Biochemist: The target is a ribosome recycling factor domain-containing protein from Cytophagales.

Target sequence: MTRRLNLSKQAKNEAEEGKISIRNARKDANDQLKKLQKEGTAEDDVKRAEEKVQALTDGYVKKIDEILEQKEKEIMTV

Starting binder: MPTREERLREEVERLESNLELLQPIYNALKAERRPALDEAREALRRGERGEAVIIVIAFLIFYFSVRRNMRRLRRRIRRRKRELERARRRAR

Computed backbone of the complex, before any changes:
């Protein structure tokens, strides 16, 4: 039985679901920043905030990949 | 041909694995609250008041969106564990 391969495949799917959650947070943040722009917030300030949100997204997507790599090692060595 | 018990057990395991992946992310975001305020304070020192406010707002929106996803996931895990327990009590 290839139970360890199935657990590794499941871990990859779960990491992808985690990345989707992080990208949804980016979308929510960008939507609210667009509202603030319509309400008079300076365009340059909105762009800087969108850059911050993107940096947060990229950092935590990378962190998910690191966690997945560690989890795959644990599945395969046990 | 998985049984209902087997399907519920697998779903609980999948959901708990998602929580394990997201929990360190959420903990890191909680820890970033103070550094985000410090970054905003630095922007204020440079006279960039608009930037300071937007940095805090962007961080808080992102943080609460992740927090909401974590709370939804925890509720789903509790629900499926109760269903699994009921399925186990019925099995022979």
């Amino acid at each position: 039985m290839t139970r360890r391969l199935n657990l590794s495949k499941q871990a990859k799917n779960e990491a992808e679901e985690g990345k989707i959650s992080i990208r949804n947070a980016r979308k929510d943040a960008n939507d609210q920043l667009k509202k603030l722009q319509k309400e008079g917030t300076a365009e340059d300030d909105v762009k800087r905030a969108e850059e911050k949100v993107q940096a947060l997204t990229d950092g935590y997507v990378k962190k998910i990949d690191e966690i997945l790599e560690q989890k795959e090692k644990e599945i395969m060595t046990v | 041909m998985p049984t209902r018990e087997e399907r519920l057990r697998e779903e609980v395991e999948r959901l708990e694995s998602n929580l394990e992946l997201l929990q360190p992310i959420y903990n890191a975001l909680k820890a970033e609250r103070r550094p985000a305020l410090d970054e905003a304070r630095e922007a204020l020192r440079r006279g960039e008041r608009g930037e300071a406010v937007i940095i805090v707002i962007a961080f808080l929106i992102f943080y609460f969106s992740v927090r909401r996803n974590m709370r939804r996931l925890r509720r789903r895990i509790r629900r499926r564990k109760r269903e699994l327990e009921r399925a186990r009590r019925r099995a022979r």

Structural biologist: All structures and binding effects discussed here are computed rather than measured.

Biochemist: What does E51A do in the binder's second helix?

Structural biologist: It ranks better than the start and becomes the running best. Glu51 forms a salt bridge with the target's Arg48, whereas alanine only grazes Arg48 and Asp45. The bridge appears dispensable, perhaps because its charge also sits near the acidic Asp45.

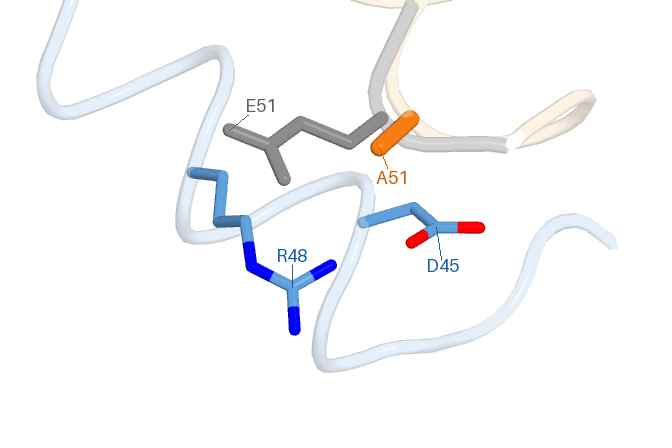
E51A beside Asp45 and Arg48, with the old side chain gray, the new one orange and target residues blue. These views use one predicted model apiece and draw its polar contacts as dashes; only those that persist from model to model count as bonds in the text.

Biochemist: What about S17Q and A28W in the first helix, with F62L in the second?

Structural biologist: That variant ranks far worse, with no reliable placement on the target. In the running best, Ser17 skims the target surface, Ala28 rests on the target's Tyr60, and Phe62 lies against its Ala25, Arg26 and Leu56. The blame cannot be divided among the changes.

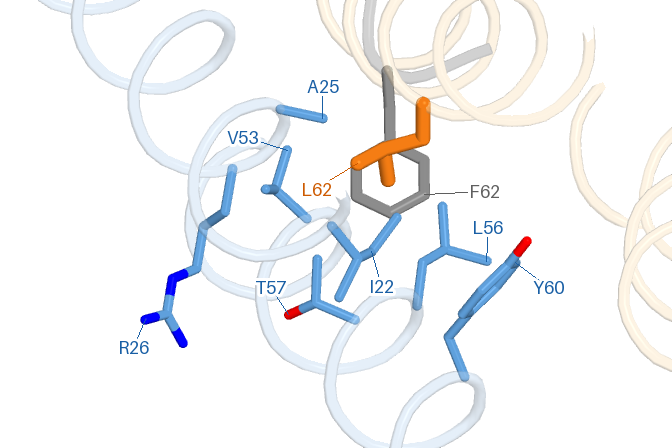
F62L with the target's Ile22, Ala25, Arg26, Leu56 and their neighbors.

Biochemist: And A28F alone?

Structural biologist: It scores far below the running best, again without a trustworthy pose. Alanine fits against the target's Tyr60, and there may be no room there for an aromatic ring.

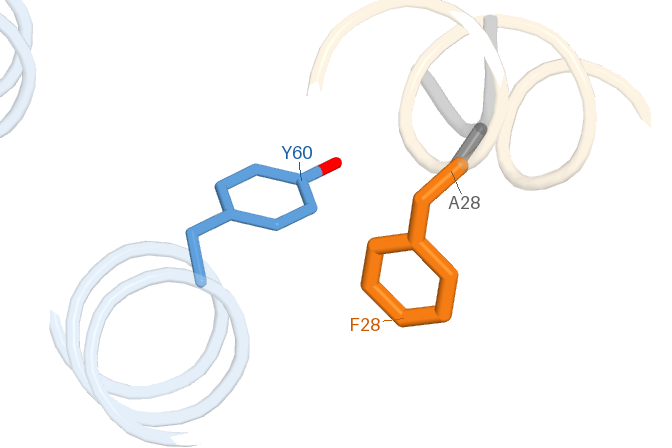
A28F next to the target's Tyr60.

Biochemist: How does F62W fare?

Structural biologist: It ranks worse. Tryptophan keeps the target's Ala25 and Leu56 and reaches Ile22 and Tyr60, but gives up Arg26, while the binder's Leu21 loses the target's Glu14. The larger ring may nudge the helices out of their fit.

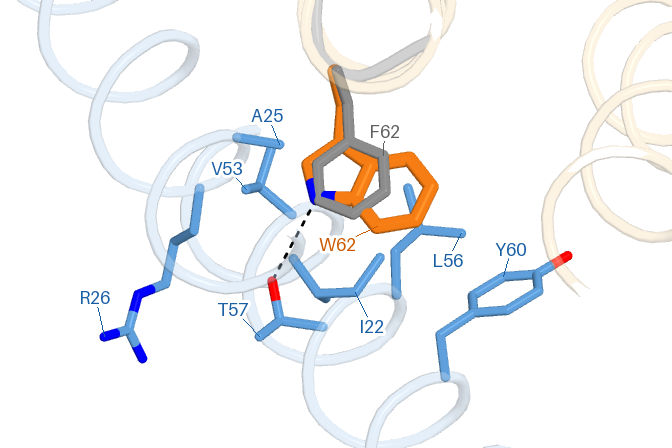
F62W among target residues including Ile22, Ala25, Arg26, Leu56 and Tyr60.

Biochemist: Suppose R14H, A51K and A58L come together?

Structural biologist: The combination is predicted to be very harmful, and its binding pose is uncertain. Beforehand, the binder's Arg14 and Ala51 touch the target only lightly, while Ala58 sits against the target's Leu33. Leucine could crowd that spot, or lysine could repel the target's Arg48, but neither effect is isolated.

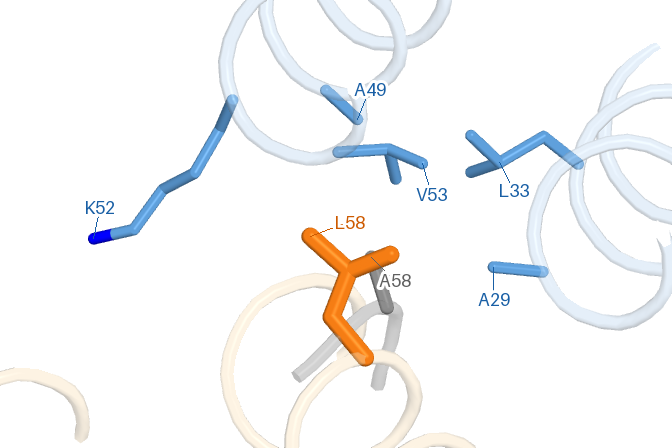
A58L with the target's Ala29, Leu33, Ala49, Lys52 and Val53.

Biochemist: What happens with L29T in the first helix?

Structural biologist: It ranks far worse, and no dependable complex emerges. Leu29 packs against the target's Tyr60 and hydrogen-bonds to it through the backbone. Threonine, shorter and less suited to helices, probably supports that ring poorly.

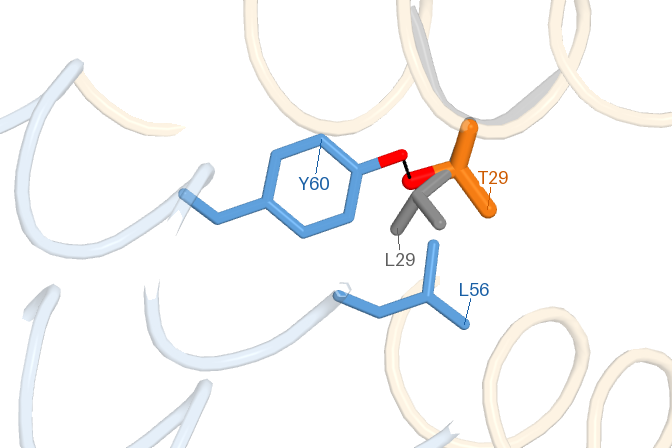
L29T near the target's Leu56 and Tyr60.

Biochemist: And N18I, earlier in that helix?

Structural biologist: This variant scores far above the running best and replaces it. Asn18 hydrogen-bonds to the target's Glu17, whereas isoleucine packs against both Glu14 and Glu17, presumably along their nonpolar stems. The binder's Ser17 takes up packing on Glu14 as Leu21 loses it, and its Asn69 gains a hydrogen bond to the backbone of the target's Ser21.

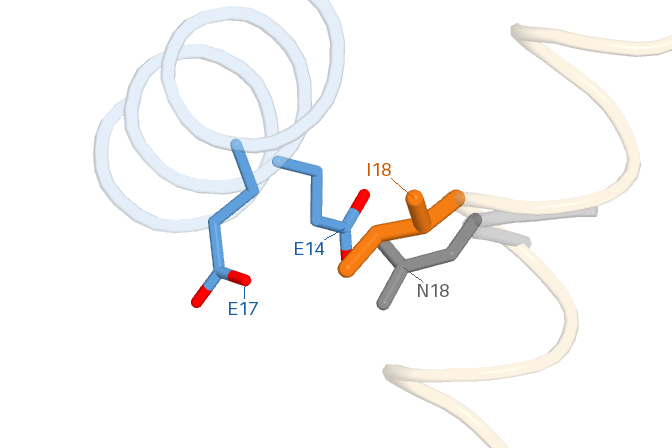
N18I alongside the target's Glu14 and Glu17.

Biochemist: What comes of combining I25V, A28D and I54V?

Structural biologist: Together they rank better, so all three join the running best. Val25 keeps the target's Tyr60 but lets go of Lys63 and Ile64. Asp28 adds a hydrogen bond to Tyr60, and Val54 retains the target's Asp45 and Ala49 while losing Thr41. The binder's Leu22 also meets the target's Ile22. The hydrogen bond is a plausible contributor, but no single change can claim the gain.

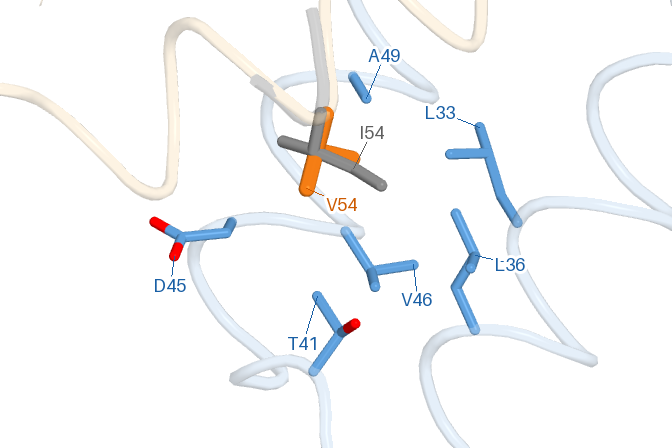
I54V with target residues including Thr41, Asp45 and Ala49.

Biochemist: How about S65H in the second helix?

Structural biologist: It scores far below the running best. Like serine, histidine packs on the target's Ala25 and Asp28 and hydrogen-bonds to the latter, and it also reaches Asn24. However, the binder's Asp28 loses its hydrogen bond to the target's Tyr60, and Asn69 loses its bond to the target's Ser21 backbone. The ring may wedge the surfaces apart.

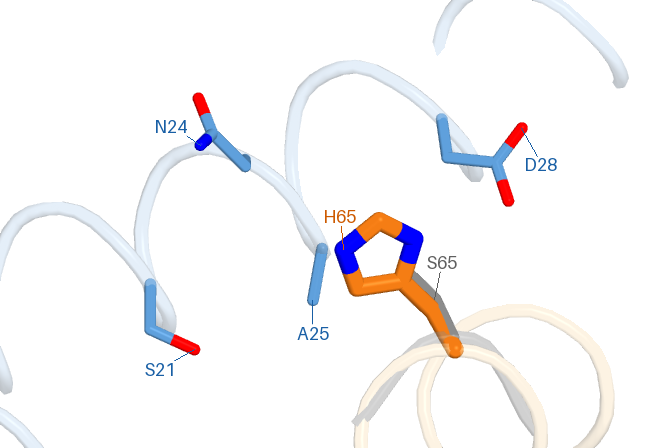
S65H facing the target's Ser21, Asn24, Ala25 and Asp28.

Biochemist: What does R76L do, farther along that helix?

Structural biologist: It is predicted to be harmless but no help, so Arg76 stays. Neither side chain touches the target consistently. Asn69's bond to the target's Ser21 backbone disappears here too, so losing it alone seems to cost little.

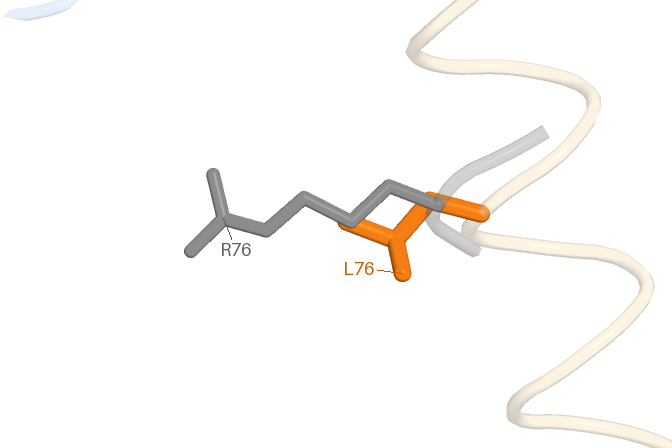
R76L, with no target residue close enough to be drawn.

Biochemist: And G50L, at the start of the second helix?

Structural biologist: It ranks about level, and is not kept. Glycine and leucine both just brush the target's Asp45, so the added bulk apparently finds little to grip. The binder's Val25 picks up the target's Ile22, without evident benefit.

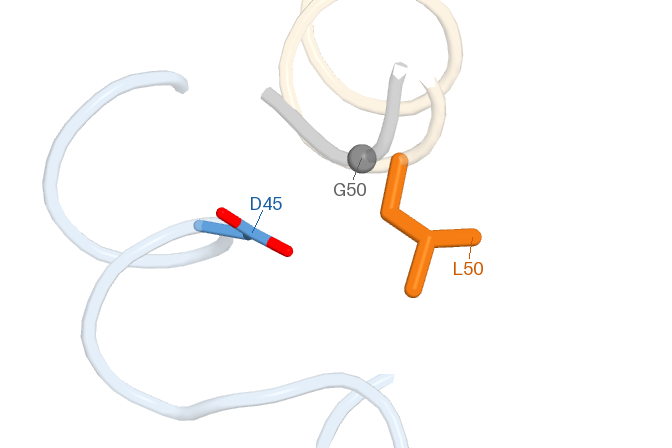
G50L near the target's Asp45.

Biochemist: What if L21D puts a charge in the first helix?

Structural biologist: The variant scores about the same, leaving the running best unchanged. Leucine's packing on the target's Glu14, Ala15 and Ile67 gives way to a salt bridge with Lys71. The binder's Arg14 and Ser17 gain contacts with Glu14, and Val25 replaces Leu22 against the target's Ile22. Gains and losses seem to cancel.

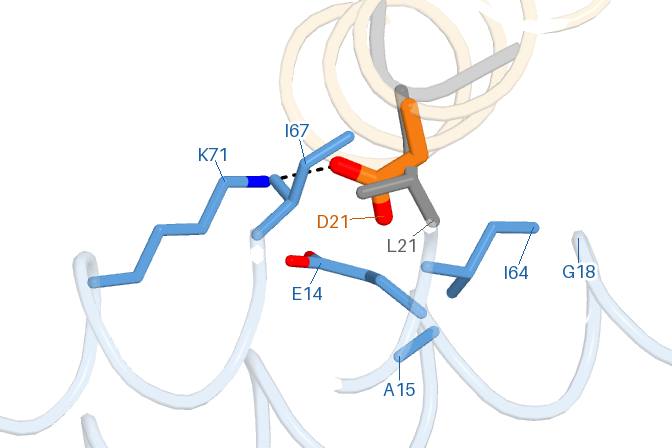
L21D with target residues including Glu14, Ala15, Ile67 and Lys71.

Biochemist: How do P24L, D28S and V66A do together?

Structural biologist: They rank far worse. Leu24 packs on the target's Ile67, which proline only skims. Ser28 touches the target's Tyr60 and Lys63, now hydrogen-bonding to Tyr60 through the backbone. Ala66 loses valine's faint contact with the target's Ile22. The binder's Leu21, Leu22 and Ile55 each shed some packing, suggesting a wider shift that cannot be pinned on one change.

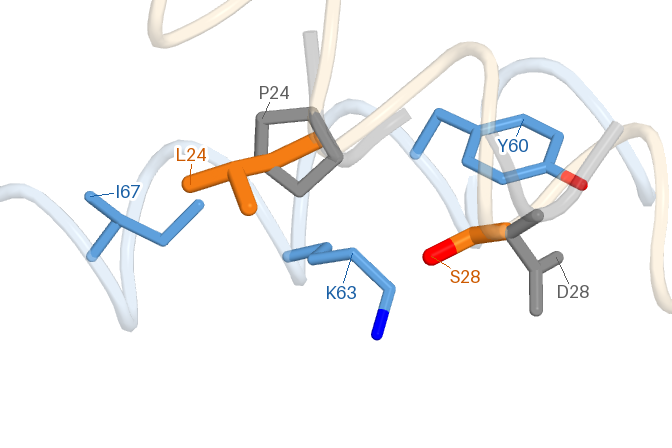
D28S and P24L with the target's Tyr60, Lys63 and Ile67.

Biochemist: What about A58I by itself?

Structural biologist: It is predicted to be very harmful. Isoleucine keeps alanine's contact with the target's Leu33 and adds Ala49 and Val53. Yet the binder's Val54 comes off the target's Asp45, Ile55 off Ala49, and Leu22 off Ile22. The extra bulk probably props the helix away, which would also fit the variant containing A58L.

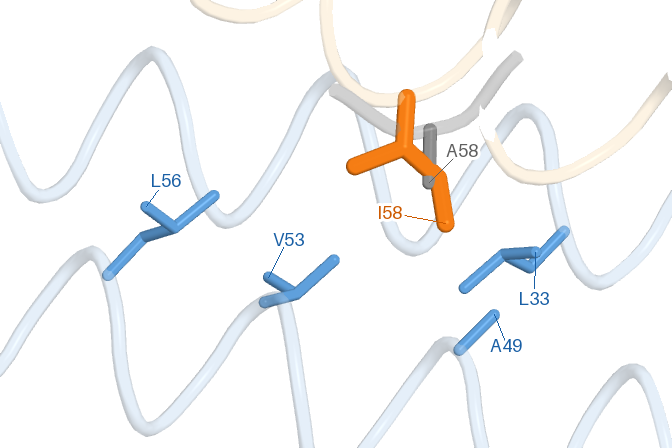
A58I among the target's Leu33, Ala49, Val53 and Leu56.

Biochemist: And L29Y?

Structural biologist: That one scores far below the running best. Tyrosine keeps leucine's contact with the target's Tyr60 and adds Leu56, but the binder's Asp28 loses its hydrogen bond to Tyr60, and Leu22 leaves the target's Ser21. Taken with the threonine result, this suggests the site needs leucine's size and shape.

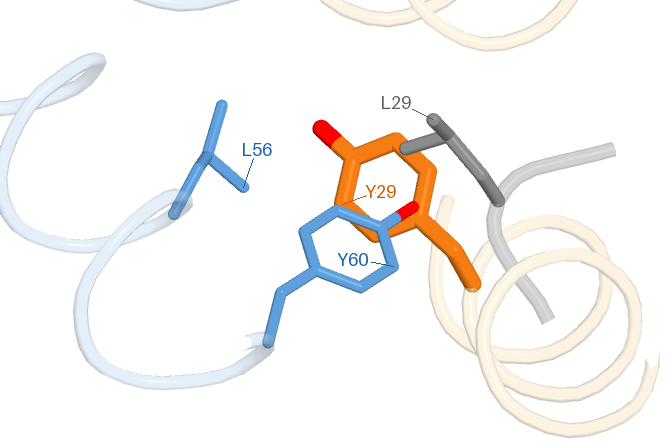
L29Y beside the target's Leu56 and Tyr60.

Biochemist: What does G50H do?

Structural biologist: It ranks much the same and is not carried forward. Histidine, like glycine, only grazes the target's Asp45, and the binder's Val25 again picks up the target's Ile22. Position 50 appears to lie at a tolerant edge.

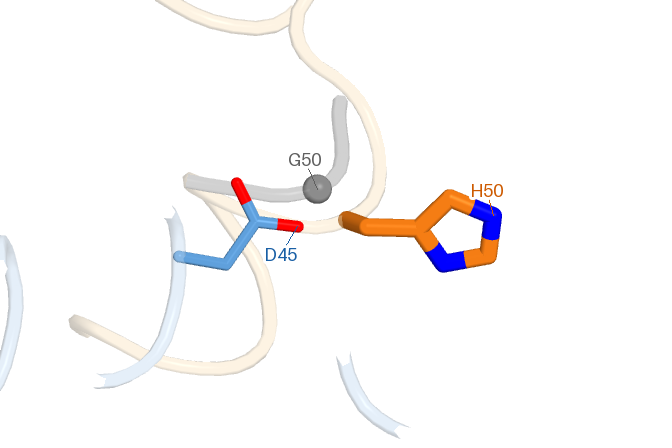
G50H near the target's Asp45.

Biochemist: Which design is best overall?

Structural biologist: The one carrying N18I, I25V, A28D, E51A and I54V. It ranks far better than the start, with a confidently predicted interface.

Final binder: MPTREERLREEVERLESILELLQPVYNDLKAERRPALDEAREALRRGERGAAVVIVIAFLIFYFSVRRNMRRLRRRIRRRKRELERARRRAR

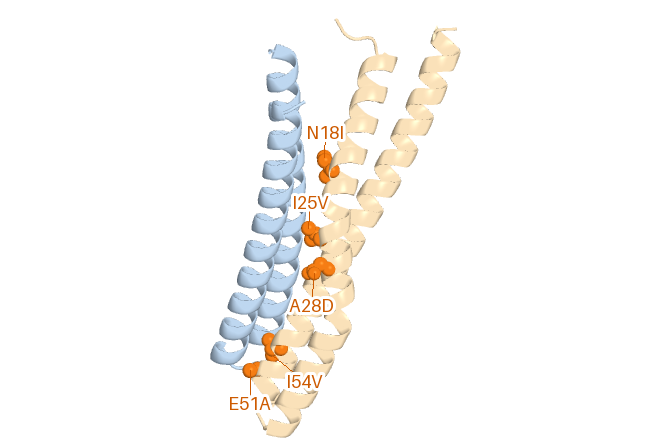
The final complex, with the target pale blue, the binder pale orange and side chains that differ from the start as orange spheres.

Biochemist: So what does this target want from a binder?

Structural biologist: The predictions favor two closely fitted helices. On the first, they favor nonpolar Ile18 against the target's Glu14 and Glu17, and Val25, Asp28 and Leu29 around its Tyr60, though Val25 and Asp28 are supported only as part of a group. Binder position 21 accepts either leucine's packing or aspartate's salt bridge.

On the second helix, nonpolar Val54, Ile55, Ile57 and Ile61 line the interface, with Phe62 against the target's Ala25, Arg26, Leu56 and Tyr60. Ser65 and Arg68 supply a hydrogen bond and a salt bridge to the target's Asp28. Small side chains are favored at binder positions 51, 58 and 65, while 50 and 76 tolerate the changes tried.

The predictions argue against phenylalanine at binder position 28, threonine or tyrosine at 29, and more bulk at 58, 62 or 65. Here, a larger side chain that reaches more of the target often costs contacts elsewhere.